# Editing a minibinder against a DUF3833 domain-containing protein

The target was a DUF3833 domain-containing protein from Actinomycetes.

Target sequence: MTSEPLDLREVFDRPWTGQARVVRPWWLRWVPFVPTGFDFRTEVVPTEDGAIVHDTQTFPDGRVWERTMHGRITGPGRWQMTADDMPGGAEIVVGPDGYAFAYTIWAPVLGPLRLPLRCTDEVRFDSADSLTDTIVFRFLGLHVGTLTMRLRRTAD

Starting binder sequence: SRRRVLAAFDEFVSEWLAYKSFVDRRRARRERGEDDEDDDEEEEEYEDAAGEAFADFLLALWAAN

Computed backbone of the complex, before any changes:
Amino acid sequence: MTSEPLDLREVFDRPWTGQARVVRPWWLRWVPFVPTGFDFRTEVVPTEDGAIVHDTQTFPDGRVWERTMHGRITGPGRWQMTADDMPGGAEIVVGPDGYAFAYTIWAPVLGPLRLPLRCTDEVRFDSADSLTDTIVFRFLGLHVGTLTMRLRRTAD
Amino acid sequence: SRRRVLAAFDEFVSEWLAYKSFVDRRRARRERGEDDEDDDEEEEEYEDAAGEAFADFLLALWAAN
Repeated sequence: MTSEPLDLREVFDRPWTGQARVVRPWWLRWVPFVPTGFDFRTEVVPTEDGAIVHDTQTFPDGRVWERTMHGRITGPGRWQMTADDMPGGAEIVVGPDGYAFAYTIWAPVLGPLRLPLRCTDEVRFDSADSLTDTIVFRFLGLHVGTLTMRLRRTAD
Repeated sequence: SRRRVLAAFDEFVSEWLAYKSFVDRRRARRERGEDDEDDDEEEEEYEDAAGEAFADFLLALWAAN
């Protein structure tokens, strides 16, 4: 007996917002451009065969970073995600309480410079209106940060 | 400068290779049931050295831009 996977298009029928915090190794704390946190907003627009995901990160200094991802449903509870900054995309297998997945992103570091970070990402829904997302970042296997984000489903 | 960035990158690669070599040797020892409690502290030392070199590389990039 198995529980049904979450329907992500129904879950994300409204924007979700919250705060992200990044815990860095001590040797990165003196590097001033490595972020410690940001405000996060995600909006999911359903399409015929999946969804378009619009993510917005707003940093304490007022910078805004926007990302768009495309999701295609490939089976029950299965999604293939792609994005311009995500070589190889990512496959998500959705459970009844969340999902976990891994991917590589070209992370902006300094101006036009990007570094490939391997991300291990876990999303857990704590309730119908609350989730926790934990992302571990590695550069060439070296742990360079852990992001913890708590999001709430918006009213309206 | 470009020279400073390249030198910092070379130092990072060197420290990273030492770290990776230790991790690979530790993994092999674990597969043989030979893990040592001191290995956690030693791995942290290699990781910190690689991390400091990575931070130095990032700072060199920042100074060059």

All structures and changes in binding described here were predicted by computation, and none was measured.

## The second helix and target W26 and W27

The first step made the edit E52R in the binder's second helix, and predicted binding was essentially unchanged. Glutamate had rested against target W26, and arginine did the same. Since reversing the charge mattered so little, the contact probably depended on the methylene groups that both side chains can lay against an indole ring. The starting design remained the parent, the best design so far and the basis for the next edit.

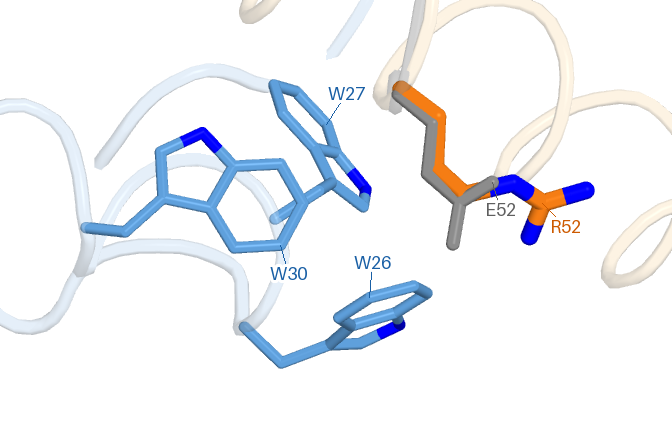
E52R is shown with the old side chain in gray, the new one in orange, and target W26, W27 and W30 in blue. The close-ups each come from a single predicted structure, whose polar contacts are dashed; the description keeps to bonds found in a majority of the models.

At the same position, E52D gave a design expected to be a weaker binder. Aspartate keeps the negative charge but is shorter by a methylene group, and it only grazed target W26 and W27. Taken with the arginine result, this suggested that reach mattered more than charge. E52 was retained.

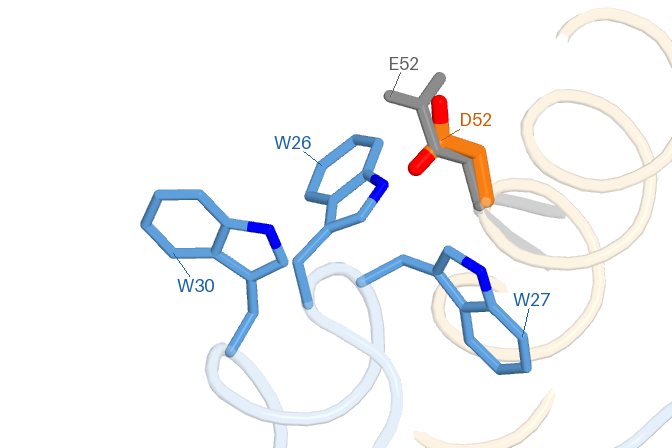
E52D is shown beside target W26, W27 and W30.

E47D, earlier in the same helix, was inferior by the score and was discarded. Glutamate had made glancing contact with target W27, L142 and H143, whereas aspartate brushed only W27 and L142. Binder A55 gained contact with target W27, but the shorter acid's retreat from H143 may have outweighed this.

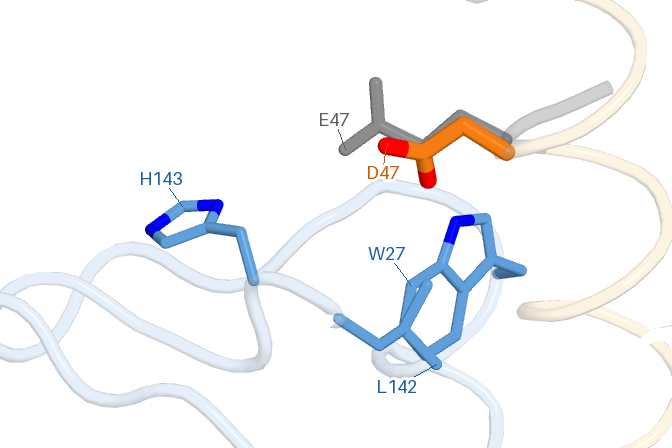
E47D is shown with target W27, L142 and H143.

The next step, D48Y, greatly reduced predicted binding. Aspartate had lain against target W26 and formed a hydrogen bond with it. Tyrosine preserved these interactions and also reached target W27, so the contacts did not explain the loss. A small carboxylate may suit the indole NH groups here better than a bulky phenol does. The parent kept D48.

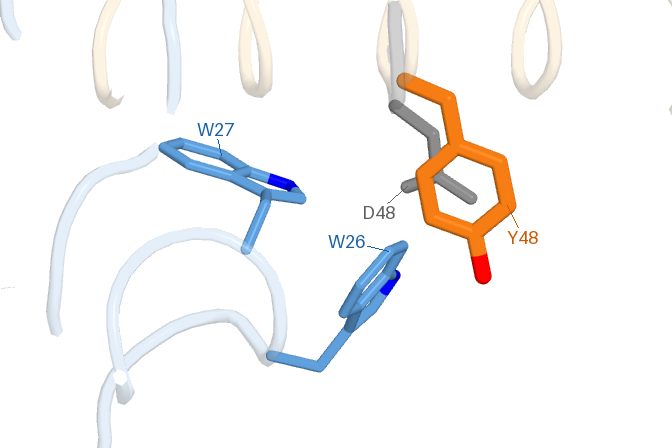
D48Y is shown next to target W26 and W27.

E47R and A55L were then made together in the second helix, and by the model the design was far less likely to bind. In the parent, E47 had skimmed target W27, L142 and H143, while A55 sat against target W30. The variant could not be placed reliably on the target. Either the charge reversal or the added bulk could have been responsible, and neither edit was kept.

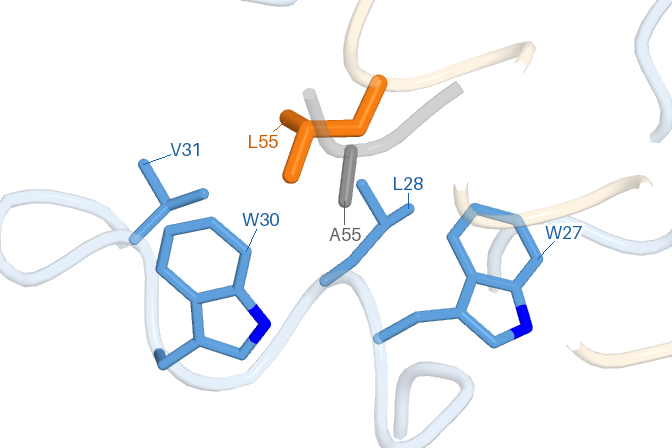
A55L is shown among target W27, L28, W30 and V31.

## The target's hydrophobic strands and loops

In the binder's first helix, Y19E gave a design expected to be a much weaker binder. Neither tyrosine nor glutamate held a persistent contact with the target. Elsewhere, binder F9 gained contact with target F139, and binder W16 with target G141 and L142, which left the loss unexplained. One possibility was the cost of placing a charge near the nonpolar side chain of target L142. The edit was dropped.

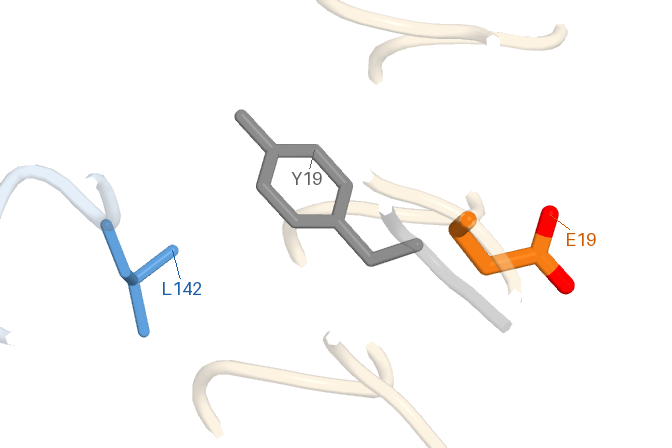
Y19E is shown with target L142.

F54L, in the second helix, left predicted binding about the same. The phenylalanine ring had spanned target L28, L115, F139, L142 and V144, of which leucine reached only F139. Binder L58 and L61 also lost their contacts with target V31 and L113, respectively. However, binder W16, Y19 and A50 all closed onto target L142, which may have compensated. With no net gain, F54 stayed.

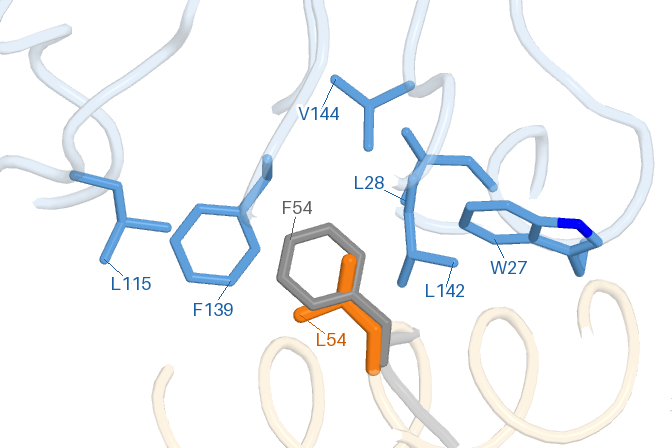
F54L is shown amid target W27, L28, L115, F139, L142 and V144.

The single edit A55M was far inferior by the score and was rejected. Alanine had fitted against target W30, but with methionine the model found no dependable arrangement of the complex. A likely reading was that the second helix ran too close to the target here to admit a long side chain, even a flexible, hydrophobic one.

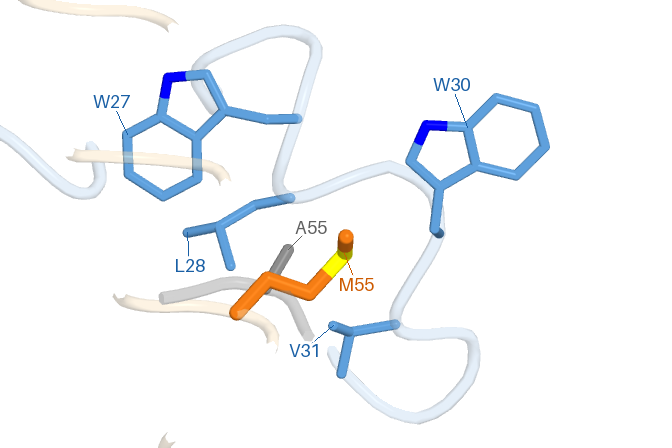
A55M is shown with target W27, L28, W30 and V31.

With L61E, near the end of the second helix, the design was about as likely to bind as the parent, by the model. Leucine had touched target L113, and glutamate lay against both L110 and L113. The position was probably exposed enough for the carboxylate to remain in water while its carbon stem met the leucines. The parent was not replaced.

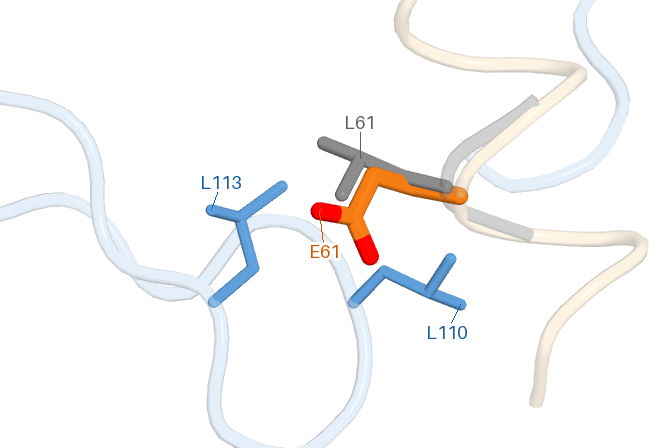
L61E is shown beside target L110 and L113.

Back in the first helix, Y19F improved predicted binding. Tyrosine had made no lasting contact, whereas phenylalanine settled against target G141 and L142. Removing the hydroxyl plausibly let the ring occupy a nonpolar site, an interpretation that also fitted the result with glutamate.

The second helix responded as well. Binder E47 gained a hydrogen bond to the backbone of target H143, and binder D48 gained a hydrogen bond and close contact with target W27, although binder F54 drew away from target L28, L142 and V144. The Y19F design became the parent.

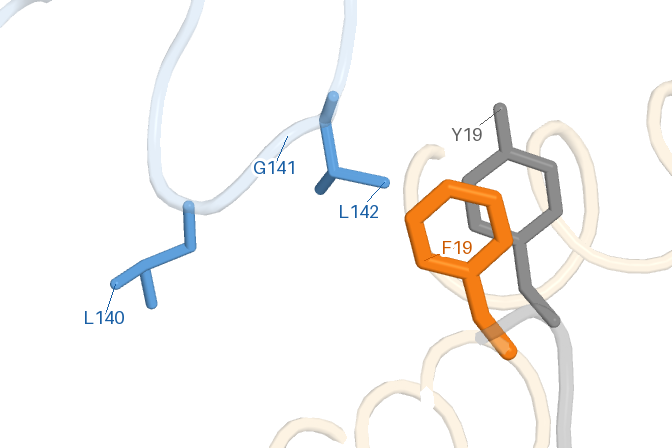
Y19F is shown with target L140, G141 and L142.

The following step combined D56N in the second helix with N65Q at the binder's C terminus, and the result was superior by the score. Position 56 made no stable target contact as either residue. N65 had touched target L110 in the starting design but no longer did so consistently in the parent, and the longer glutamine restored that contact. Both the extra reach and the removal of a negative charge could have helped, since the edits were not tested separately. Both joined Y19F in the new parent.

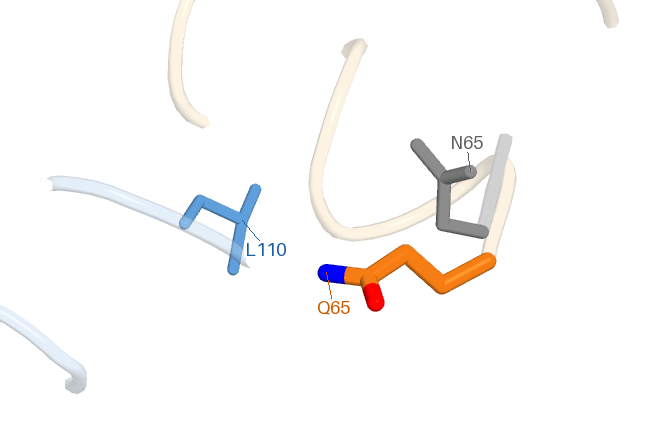
N65Q is shown next to target L110.

## The target surface from W26 to V31

After A55S, predicted binding was effectively unchanged. Alanine in this parent made only light contact with target W27, L28 and V31. Serine formed a hydrogen bond to the backbone of W27, while binder E52 lost contact with that tryptophan. Serine was apparently small enough to fit, but its new bond may only have repaid the lost contact and the cost of taking a hydroxyl out of water. A55 was retained.

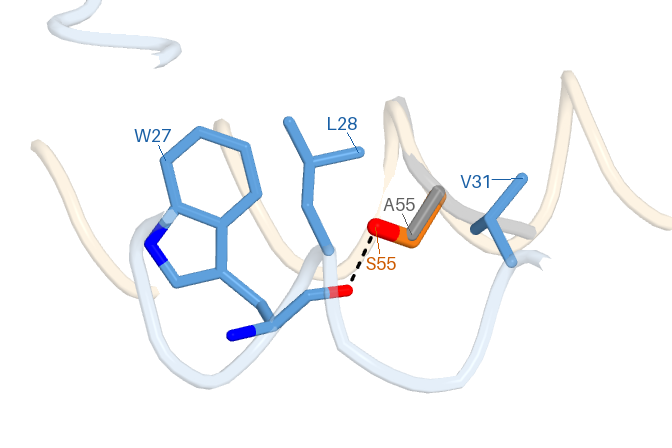
A55S is shown with target W27, L28 and V31.

E52Q was level with the parent by the score and was not adopted. Glutamate now lay along both target W26 and W27, and glutamine, which has nearly the same shape, did likewise. Negative, positive and neutral side chains had thus all been tolerated here, and only the short aspartate had fallen behind, which again pointed to length as the requirement.

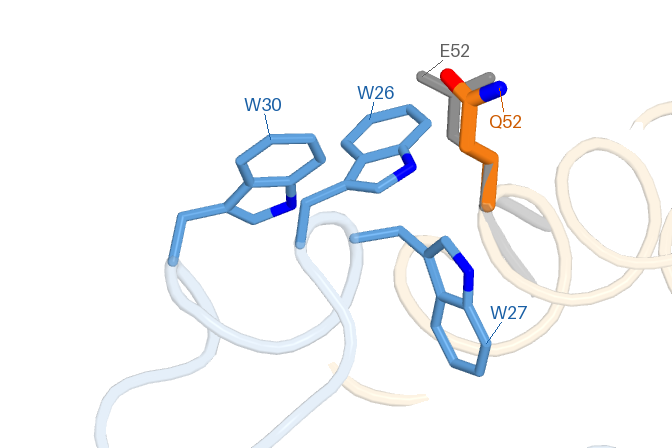
E52Q is shown beside target W26, W27 and W30.

## Both helices and the surfaces around target L142 and V31

W16Y in the first helix was paired with L58F in the second, and predicted binding was sharply reduced. Like tryptophan, Y16 leaned on target L140 and hydrogen-bonded to its backbone. F58 kept leucine's contact with target V31 and extended to F33, V109 and L110. Meanwhile, binder F12 lost its hold on target F139, L140 and L142. A larger ring at 58 or a smaller one at 16 might have shifted the helices enough to displace F12. Both edits were discarded.

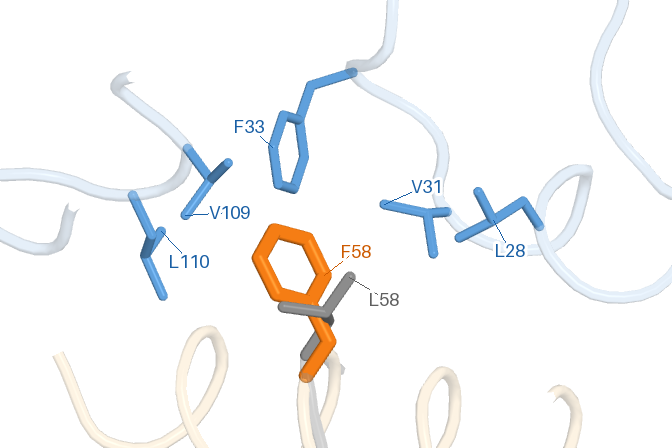
L58F is shown among target L28, V31, F33, V109 and L110.

F12W, in the first helix, made the design less likely to bind, by the model. Tryptophan covered target F139, L140 and L142 just as phenylalanine had, but binder L58 parted from target V31. The larger ring may have been accommodated at the expense of the other helix's fit. The parent kept F12.

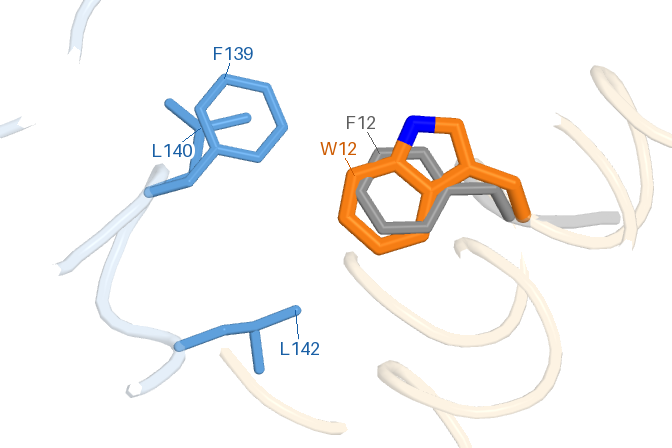
F12W is shown with target F139, L140 and L142.

The next step joined the reversion F19Y to A55V, giving a design expected to be a far weaker binder. Tyrosine gave up the ring's contacts with target G141 and L142, and valine pressed on target W27, which alanine had only brushed. The hydrogen bonds from binder E47 to target H143 and from binder D48 to target W27 disappeared, as did the contact of binder A50 with target L142.

New contacts from binder F9 to target L140, and from binder W16 to target G141 and L142, did not make up the difference. The lost bonds were those that had arrived with Y19F, which implicated the reversion, although the branched valine could also have contributed. Neither edit was carried forward.

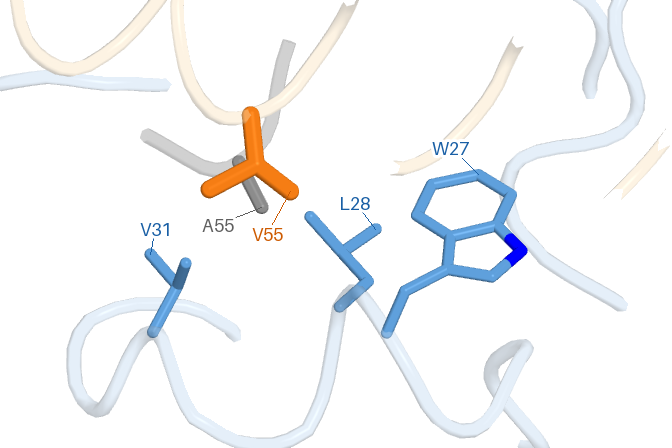
A55V is shown beside target W27, L28 and V31.

F12L and E47Y, one in each helix, were together far inferior by the score. Phenylalanine had nestled against target F139, L140 and L142, but leucine scarcely reached F139. Y47 preserved glutamate's contact with target L142 and its bond to the H143 backbone, and added packing against W27 and H143. Binder F54, L58 and L61 picked up target V144, F33 and L113, respectively, while binder F19 lost target G141. Looser packing of the first helix may have outweighed the gains along the second, though neither edit was isolated. The parent stood.

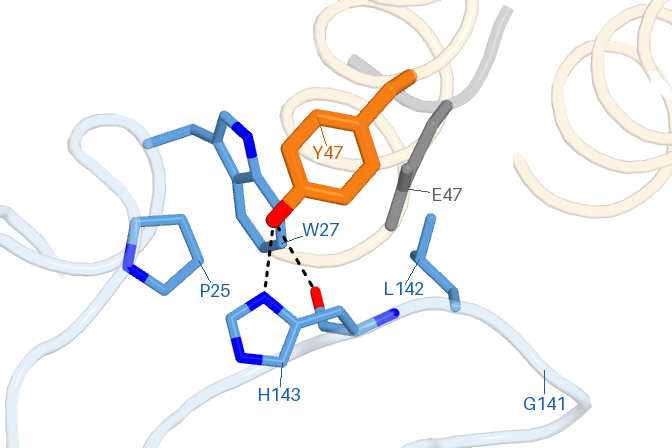
E47Y is shown with target P25, W27, G141, L142 and H143.

Combining A55Q with L61Y in the second helix greatly reduced predicted binding. Both original side chains had been in only marginal contact with the target. Q55 bonded to the backbone of target W27 and pressed against W27 and V31, while Y61 covered target L110 and L113. Binder F54 gained target W27 and V144, but binder D48 and E52 lost their interactions with W27, including the hydrogen bond from D48. Crowding at 55 would agree with the methionine result, although an effect of Y61 could not be excluded. The pair was dropped.

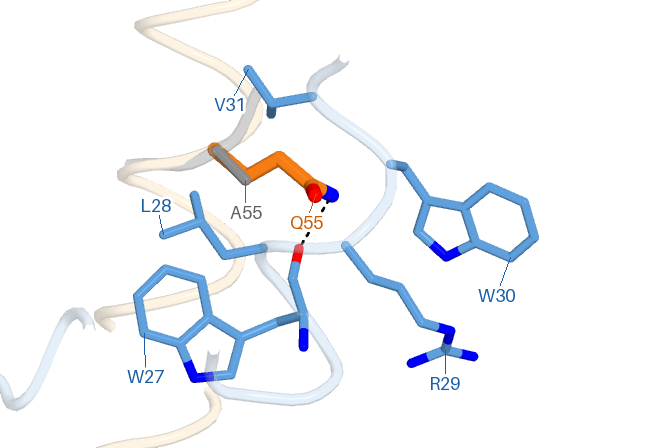
A55Q is shown among target W27, L28, R29, W30 and V31.

With F19L in the first helix and A50S in the second, the design was much less likely to bind, by the model. Leucine did not maintain the ring's contacts with target G141 and L142, whereas serine still met L142 as alanine had. Binder F12 lost target L142, and the bonds from binder E47 and D48 to target H143 and W27 vanished again. Binder F54 and L61 gained target V144 and L113, respectively. Position 19 seemed to need the shape of a phenyl ring as well as hydrophobicity, but a polar serine beside L142 may also have been costly. Neither edit was kept.

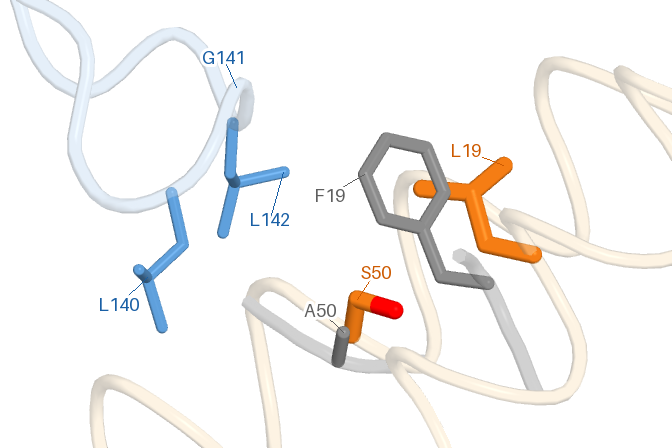
F19L and A50S are shown with target L140, G141 and L142.

## The interface as a whole

The best design carried Y19F, D56N and N65Q. It was expected to be a much stronger binder than the starting design, and its interface was modelled with confidence.

Final binder sequence: SRRRVLAAFDEFVSEWLAFKSFVDRRRARRERGEDDEDDDEEEEEYEDAAGEAFANFLLALWAAQ

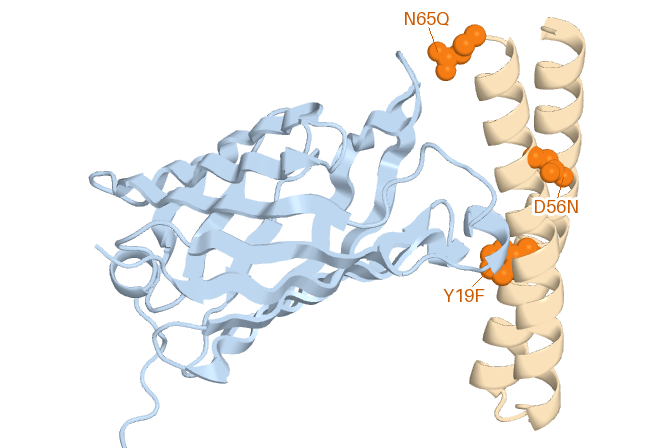
The final complex is shown with the target in pale blue, the binder in pale orange, and side chains that differ from the start as orange spheres.

The predictions favored an aromatic face on the first helix, with binder F12, W16 and F19 covering the target from F139 to L142 and W16 bonding to the L140 backbone. Phenylalanine was preferred over tyrosine at 19 and over tryptophan at 12. On the second helix, binder A50 met target L142, F54 met target L28, L115 and F139, L58 and L59 met target V31, and W62 met target P32, F33 and L110. Binder Q65 also reached L110. Leucine at 54 and glutamate at 61 were tolerated without benefit.

Beside this hydrophobic surface, the model favored binder E47 reaching the backbone of target H143, binder D48 hydrogen-bonding to target W26 and W27, and a long side chain of any charge at 52 lying against those rings. Binder position 55 fared best when small, as alanine or serine.

The predictions argued against bulk at 55, a polar group at 19, tyrosine at 48, and shorter acids at 47 or 52. Larger side chains often added local contacts in designs whose predicted binding fell, so the favored binder was one that kept both helices seated on the target together.